The target was a DUF1330 domain-containing protein from Gammaproteobacteria.

Target sequence: MAAYAIVDVHIFDIADYLDYQQALGPLLREAGARYLARGGEFEVFAGHMQPERLIILEFPSHDRLRQFFQGDDYQALLPQQEACCRACVIGVSGLPEPTLP

Starting minibinder sequence: GKKKKEVLKEFLEFVEQVEKLLQNEDDEQSRKIKELIKELKEKIKKSGPGDEKLIEEIFKLFEKLLVLVYDFYEGDPEFMRLMRAFIKFFKKQ

In silico complex, binder last:
Amino acid sequence: MAAYAIVDVHIFDIADYLDYQQALGPLLREAGARYLARGGEFEVFAGHMQPERLIILEFPSHDRLRQFFQGDDYQALLPQQEACCRACVIGVSGLPEPTLP
Amino acid sequence: GKKKKEVLKEFLEFVEQVEKLLQNEDDEQSRKIKELIKELKEKIKKSGPGDEKLIEEIFKLFEKLLVLVYDFYEGDPEFMRLMRAFIKFFKKQ
């Protein structure tokens, strides 16, 4: 059952951000993650959210998502991440099967 | 001032190289980048000495371009080599 990381990124150093992204990419691939959205156009239809750059990552399971974000490899990148951006990251479990409202 | 104008010249060189890589591409991703490049070129042409607000707009648009090229073409060796060369220049500024 898939799980999803919902990420909002506020970039303040674009050159360092791109370096950070190149370091992050292989780790995400090793974790089995794939991008569903990365920096696409977005609209806020209700509420007070003020995102800048939205990313949606799919992981094979919530356990894999948790192991990635709590793991040593990702944690070792946090100083590099913090030097270039602020990121808000939440993880959410998917449904066992897609359902219609 | 004068160093920002030199940086704008390097922006133009970078966008022309990206255009060359995209000259035979007509998908949605390439069209988005080409439209942003067109906007960048027009704003750079209109910029003059002391037009600090327009220069700031150009820098913000260029940063957006860098992220889009990365997002769409990170797996392409030619784009990534061009990106890395330019990022090294940009960090020196």

Every structure and binding outcome here was computed, and none has been checked by experiment.

The first variant changed the binder's valine 67 to isoleucine, aspartate 71 to proline and glutamate 74 to tyrosine, and the predicted complex was far less stable. In the starting design, Val67 on helix 3 had rested against the target's Ile14. Asp71 on the same helix had formed salt bridges with the target's Arg38 and Arg53, and Glu74 in the following loop had also paired with Arg38. The variant could not be placed reliably on the target, perhaps because it lost two negative charges and gained a helix-disrupting proline.

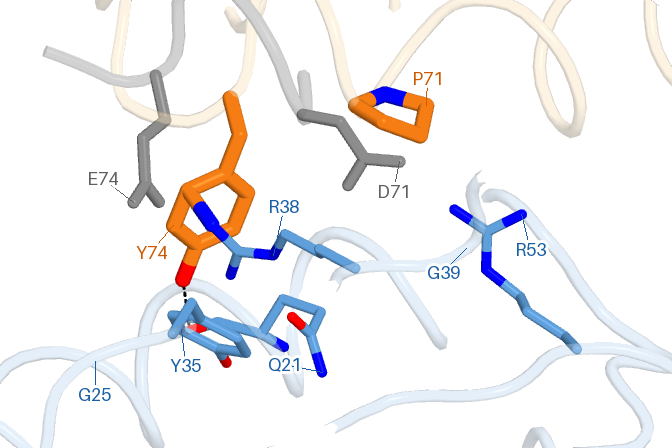
Glutamate 74 to tyrosine and aspartate 71 to proline near the target's Arg38 and Arg53, with old side chains in gray, new ones in orange and target residues in blue. These views use one predicted model apiece and draw its polar contacts as dashes; the discussion ignores those that don't recur across predictions.

With leucine 66 to asparagine, tyrosine 70 to histidine, isoleucine 87 to alanine and lysine 91 to leucine, the binder was predicted to bind much more loosely. Leu66, Tyr70 and Ile87 had all touched Leu18 on a target helix, Leu66 only lightly, while Lys91 on binder helix 4 had paired with the target's Asp16 and Asp19. No dependable complex emerged. Hydrophobic cover and charge pairing were lost together, so no single mutation could be blamed.

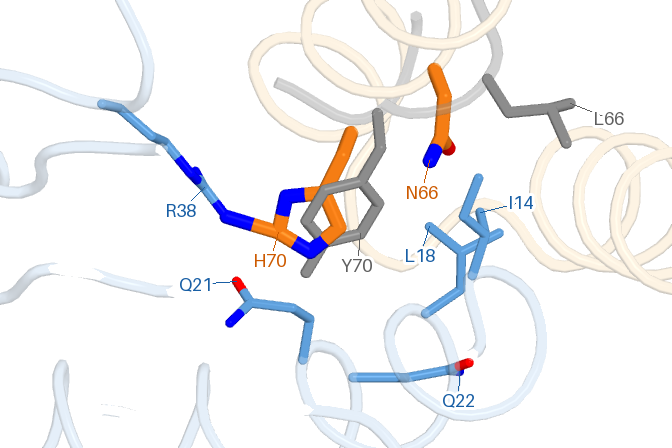
Tyrosine 70 to histidine and leucine 66 to asparagine, with the target's Ile14, Leu18 and Gln21.

After glutamate 63 to aspartate, methionine 83 to alanine, arginine 84 to proline and phenylalanine 90 to glutamate, the binder's computed affinity was far lower. Glu63 had leaned on the target's Ile14 and Arg84 had hydrogen-bonded to its Gln22, while Met83 and Phe90 had grazed its Leu18 and Ala15. The variant's position was uncertain. Proline may have distorted helix 4, and the target's acidic Asp16 may have repelled the new glutamate.

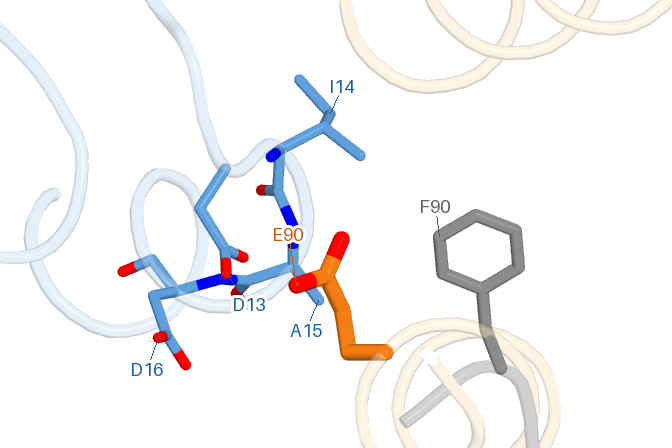
Phenylalanine 90 to glutamate, laid onto the earlier design's pose, with the target's Asp13, Ala15 and Asp16.

Introducing valine 67 to alanine, tyrosine 70 to leucine and isoleucine 87 to threonine was expected to make binding much weaker. The original side chains had together covered the target's Ile14, Ala15, Leu18 and Gln21. All three replacements were smaller, and no credible binding arrangement was found, possibly because too little nonpolar surface remained against the target helix.

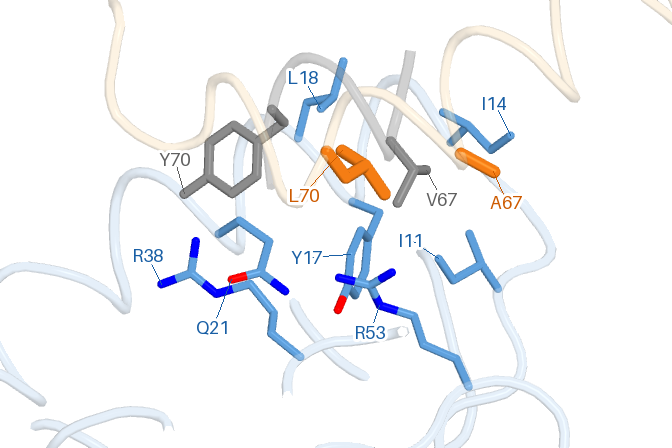
Tyrosine 70 to leucine and valine 67 to alanine, with the target's Ile14, Leu18 and Gln21.

Tyrosine 70 to serine, on its own, left the binder's predicted hold on the target tighter. The tyrosine had lain against the target's Leu18 and Gln21, whereas the serine only brushed Leu18 and Arg38. The contacts did not explain the gain, though it suggested that the ring was dispensable. This variant replaced the starting design as the baseline.

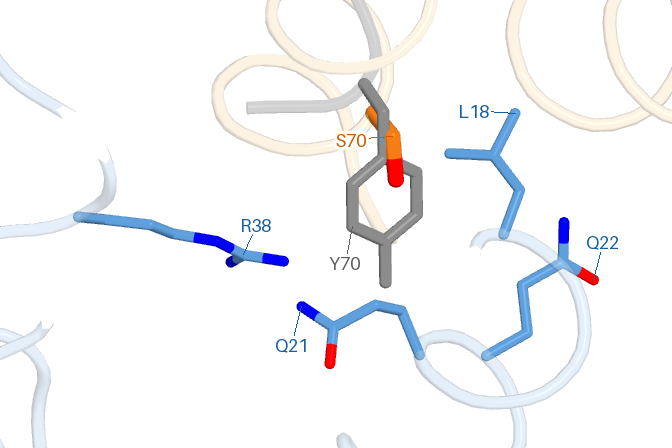
Tyrosine 70 to serine, with the target's Leu18, Gln21 and Arg38.

For predicted binding, aspartate 71 to phenylalanine was severely detrimental. The binder's Asp71 had bridged Arg38 and Arg53, both on target strands, and without it there was no convincing complex. A bulky, uncharged ring cannot form salt bridges, which probably made it a poor partner for two arginines.

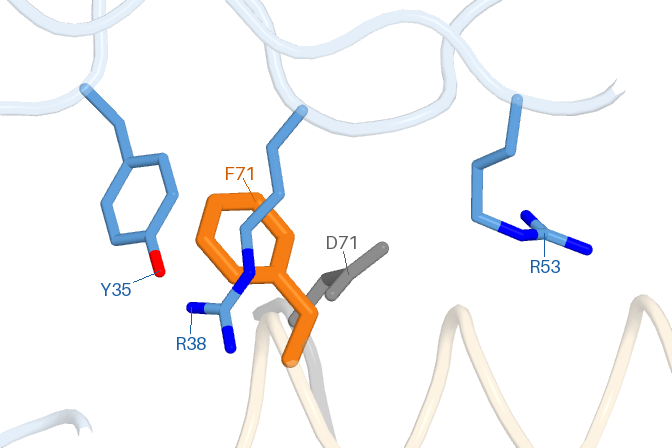
Aspartate 71 to phenylalanine, with the target's Tyr35, Arg38 and Arg53.

Following aspartate 71 to histidine, glutamate 74 to alanine, methionine 80 to alanine and lysine 91 to glutamine, the modelled complex was much less stable. Met80 had only skimmed the target's Gln22, but the other three had supplied the salt bridges to its Arg38, Arg53, Asp16 and Asp19. The variant found no reliable placement, consistent with losing charge pairing on both sides of the interface.

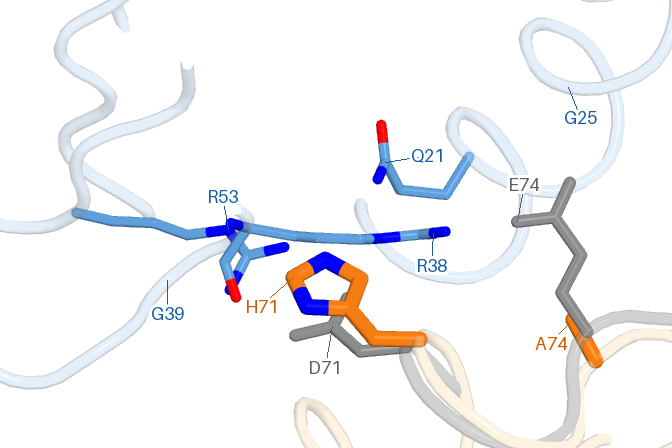
Aspartate 71 to histidine and glutamate 74 to alanine, laid onto the earlier design's pose, with the target's Arg38 and Arg53.

Once serine 70 to alanine, aspartate 71 to serine and lysine 91 to arginine were made, the binder was expected to bind far more loosely. How it would sit on the target was unclear. Ser70 had made only light contacts, and arginine preserved the positive charge facing the target's Asp16 and Asp19. The loss of Asp71 was therefore the likeliest cause, although this variant did not isolate it.

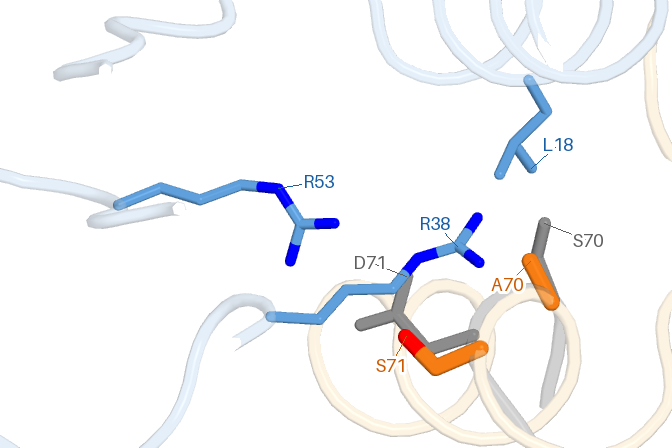
Aspartate 71 to serine and serine 70 to alanine, laid onto the earlier design's pose, with the target's Leu18, Arg38 and Arg53.

After glutamate 28 to proline, glutamate 63 to aspartate, valine 67 to leucine and glutamate 74 to aspartate, the binder was predicted to bind more tightly. Where valine had reached only the target's Ile14, the longer Leu67 also met its Ile11 and Tyr17. Asp63 stayed against Ile14, and Asp74 kept the salt bridge to Arg38 while also nestling against it. Pro28, on binder helix 2, made no lasting target contact. Elsewhere, the binder's Ser70 gained a hydrogen bond to Arg38 and its Lys91 settled against Asp16. Fuller hydrophobic packing with the charges intact was a plausible explanation, but the credit belonged to the set, and all four mutations entered the baseline.

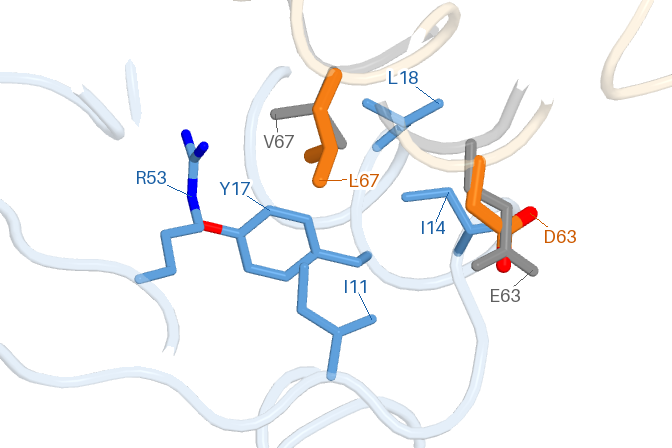
Valine 67 to leucine and glutamate 63 to aspartate, with the target's Ile11, Ile14 and Tyr17.

Changing leucine 67 to tryptophan was predicted to make binding far weaker. Leucine had fitted against the target's Ile11, Ile14 and Tyr17, but the tryptophan variant gave no trustworthy structure of the complex. Its rigid double ring was probably too large for that space.

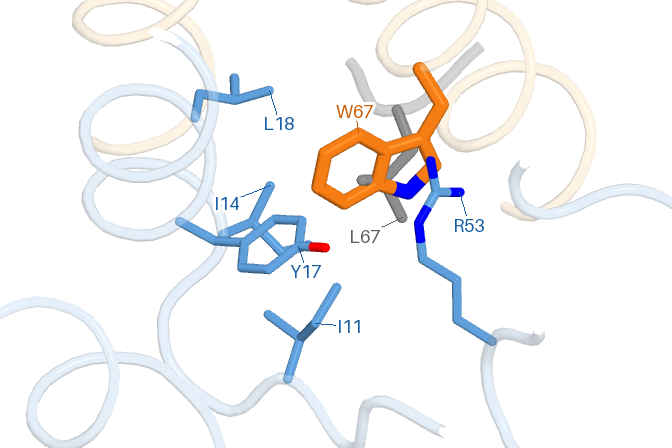
Leucine 67 to tryptophan, with the target's Ile11, Ile14 and Tyr17.

Leucine 67 to tyrosine, isoleucine 87 to threonine and phenylalanine 90 to methionine left the computed hold much looser, with no well-defined binding position. Tyrosine may have crowded the patch that Leu67 had filled, while threonine brought a polar hydroxyl to where Ile87 had covered the target's Ala15 and Leu18. Phe90 had made only slight contact with Ala15, and the effect of its replacement could not be separated out.

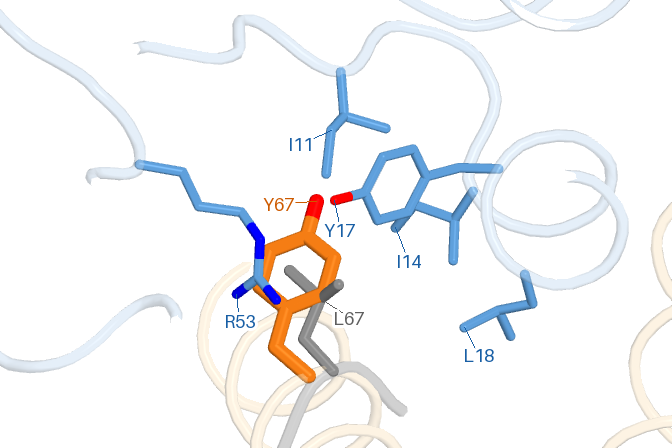
Leucine 67 to tyrosine, with the target's Ile11, Ile14 and Tyr17.

Leucine 67 to phenylalanine alone was strongly detrimental to predicted binding. Again no reliable complex replaced the one in which leucine met the target's Ile11, Ile14 and Tyr17. Phenylalanine is thoroughly hydrophobic, so the trouble seemed to be size and shape, with a flat ring unable to fit where a branched chain had.

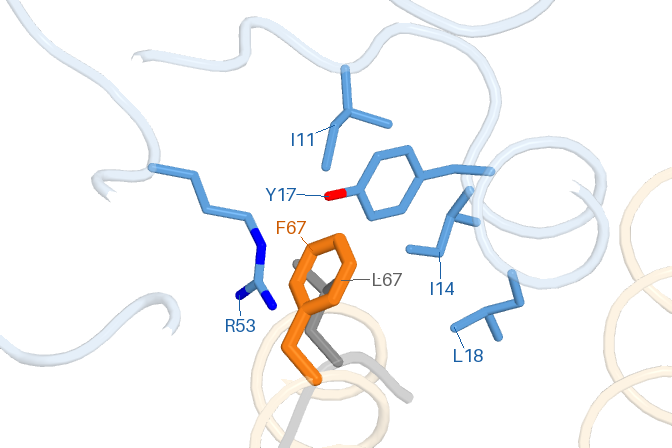
Leucine 67 to phenylalanine, with the target's Ile11, Ile14 and Tyr17.

Following serine 70 to tyrosine, the predicted complex was about as stable as the baseline. The restored ring lay against the target's Leu18 and Gln21, giving up the serine's hydrogen bond to Arg38. The binder's Asp71 gained a backbone hydrogen bond with Arg38, but its Leu66 lost contact with Leu18 and its Asp74 no longer packed against Arg38. These gains and losses appeared to cancel, and the baseline kept serine.

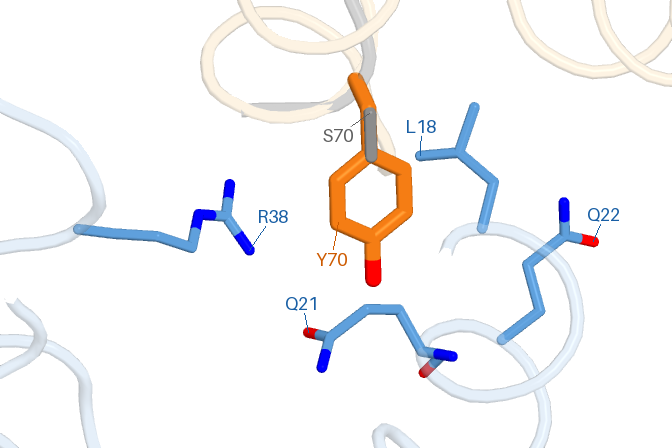
Serine 70 to tyrosine, with the target's Leu18, Gln21 and Arg38.

With aspartate 71 to glutamine in place, the binder was predicted to bind much more loosely. Glutamine still lay against the target's Arg38 and hydrogen-bonded to its Arg53, but both of this position's salt bridges were gone, as was the hydrogen bond from the binder's Ser70 to Arg38. Since even a polar residue touching both arginines fell so far short, the negative charge itself seemed to matter.

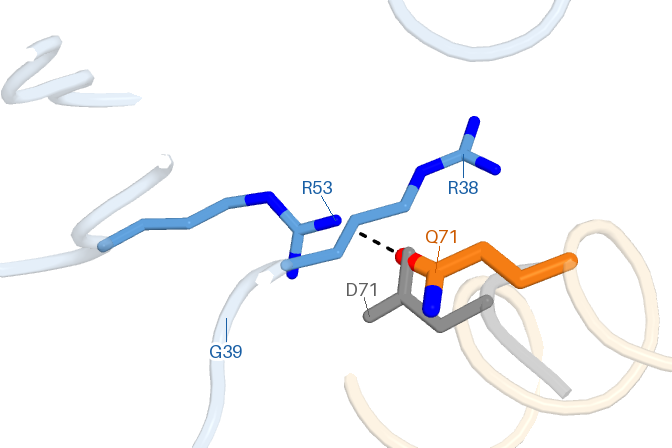
Aspartate 71 to glutamine, with the target's Arg38 and Arg53.

After aspartate 74 to threonine, the binder was expected to bind far more weakly. Threonine stayed in contact with the target's Arg38 but could not form the salt bridge. The binder's Leu67 picked up a contact with the target's Arg53, and its Leu66 lost one with Leu18. Both glutamate and aspartate had served in this loop, which suggested that charge counted for more than length.

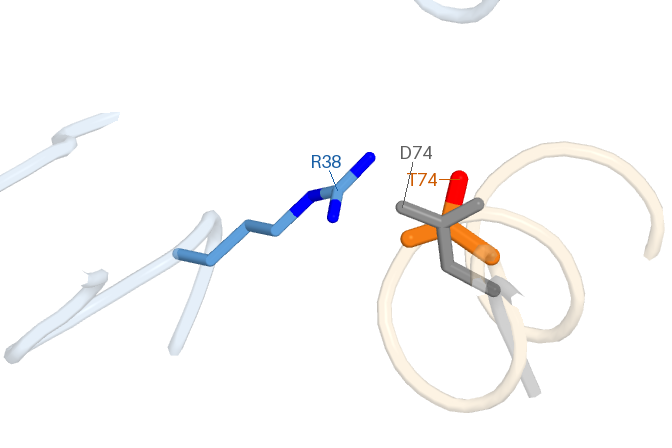
Aspartate 74 to threonine, with the target's Arg38.

Mutating leucine 67 to proline was expected to weaken binding greatly. The variant could not be positioned with any certainty. Proline lacks both leucine's reach toward the target's Ile11 and Tyr17 and the backbone hydrogen that a helix relies on, so it may have spoiled the packing and bent helix 3.

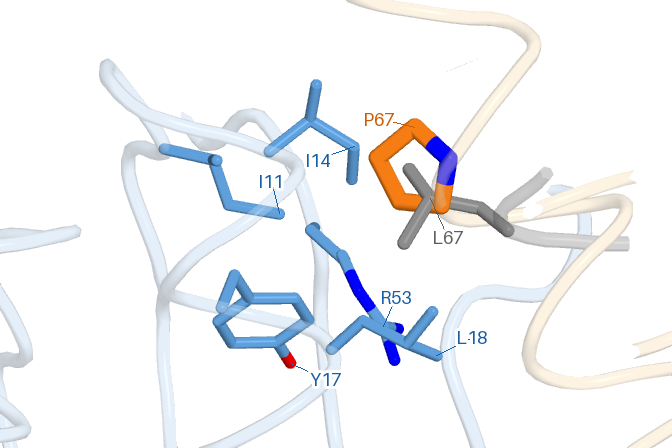
Leucine 67 to proline, with the target's Ile11, Ile14 and Tyr17.

Leucine 40 to threonine, arginine 81 to lysine and isoleucine 87 to lysine left the predicted hold looser. Positions 40 and 81 had no steady contact with the target before or after. Lys87 abandoned the isoleucine's packing on the target's Ala15 and Leu18 for a salt bridge with Asp19 and a hydrogen bond to Gln22. The binder's Met83 also lost contact with Leu18, and its Lys91 stopped packing against Asp16. The new polar bonds apparently did not repay the lost packing, though the two other mutations could have affected the binder's fold.

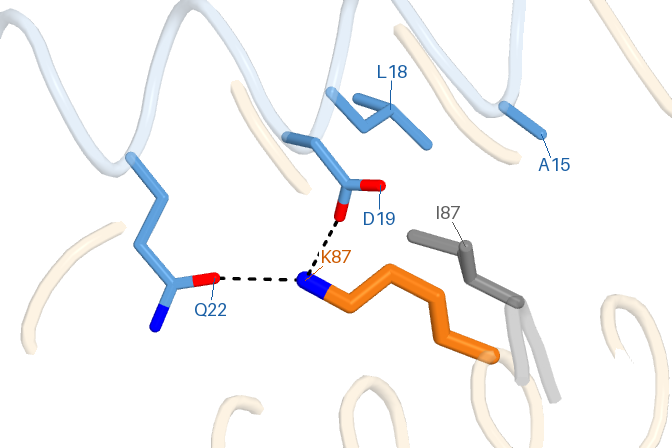
Isoleucine 87 to lysine, with the target's Ala15, Leu18, Asp19 and Gln22.

Together, aspartate 27 to serine, glycine 75 to aspartate and phenylalanine 90 to methionine were beneficial for predicted binding. The first two sat in binder loops without consistently touching the target. Met90 rested against the target's Ala15, which phenylalanine had only grazed, perhaps because a flexible chain adapts better to so small a neighbor. Around the target's Arg38, the binder's Asp71 gained a backbone hydrogen bond, while Ser70 lost its hydrogen bond and Asp74 its packing. No mutation was tested alone, and all three joined the baseline.

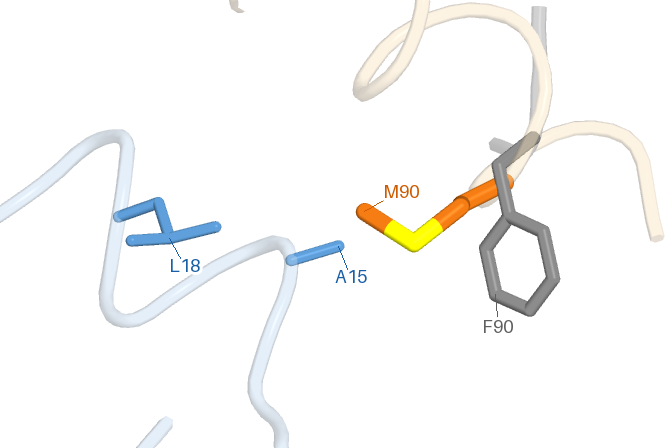
Phenylalanine 90 to methionine, with the target's Ala15 and Leu18.

Following glutamate 52 to aspartate, serine 70 to tyrosine and arginine 84 to asparagine, the modelled complex was more stable. Ser70 had by then been hydrogen-bonding to the target's Gln21. Tyrosine spread across Leu18, Gln21 and Gln22 and bonded to the backbone of Gln21. Asn84 hydrogen-bonded to Gln22, which arginine had only brushed in the baseline, while position 52 remained out of steady contact. The binder's Leu66 shifted from the target's Leu18 to Ile14, and its Met83 lost contact with Leu18. Tyrosine alone had earlier made little difference, so any benefit from it probably depended on its surroundings. All three mutations were kept.

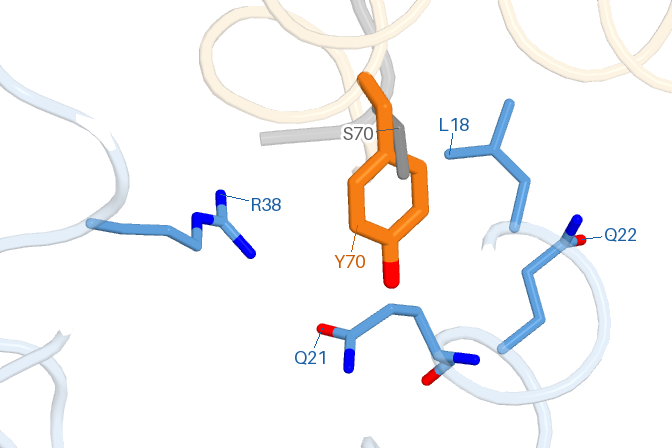
Serine 70 to tyrosine, with the target's Leu18, Gln21 and Gln22.

That variant was the best overall, with a confidently modelled interface and far better predicted binding than the start. It carried Ser27, Pro28, Asp52, Asp63, Leu67, Asp74, Asp75, Asn84 and Met90, with position 70 back at its original tyrosine.

Final sequence: GKKKKEVLKEFLEFVEQVEKLLQNEDSPQSRKIKELIKELKEKIKKSGPGDDKLIEEIFKLFDKLLLLVYDFYDDDPEFMRLMNAFIKFMKKQ

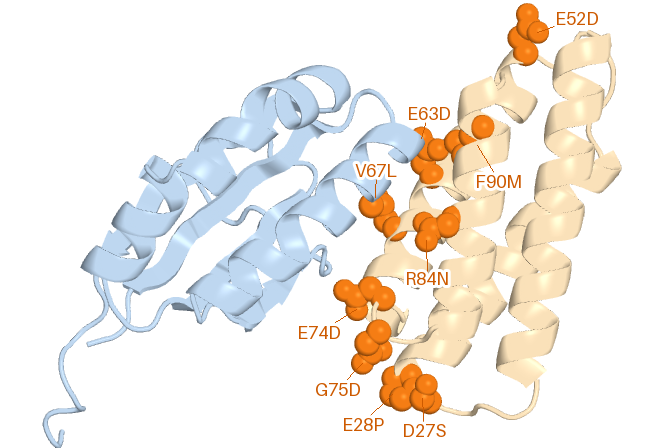
The whole final complex, with the target in pale blue, the binder in pale orange and side chains that differ from the start as orange spheres.

For this target, the predictions favored a hydrophobic center flanked by complementary charges. The clearest preference was for acids at binder positions 71 and 74, the first pairing with the target's Arg38 and Arg53 and the second with Arg38. On the other side, the best design kept Lys91 against the target's Asp16 and Asp19, although that lysine was never changed alone.

Between the charges, the predictions favored medium-sized nonpolar side chains: leucine at 67 against the target's Ile11, Ile14 and Tyr17, isoleucine at 87 over its Ala15 and Leu18, and methionine at 90 beside Ala15, with the last two supported only by combined mutations. Position 70 accepted serine or tyrosine depending on context, and asparagine at 84 offered a hydrogen bond to the target's Gln22. The changes to avoid, by these predictions, were neutralizing position 71 or 74, placing an aromatic ring at 67, putting proline within the contacting helices and, less certainly, trading the packing at 87 for polar contacts.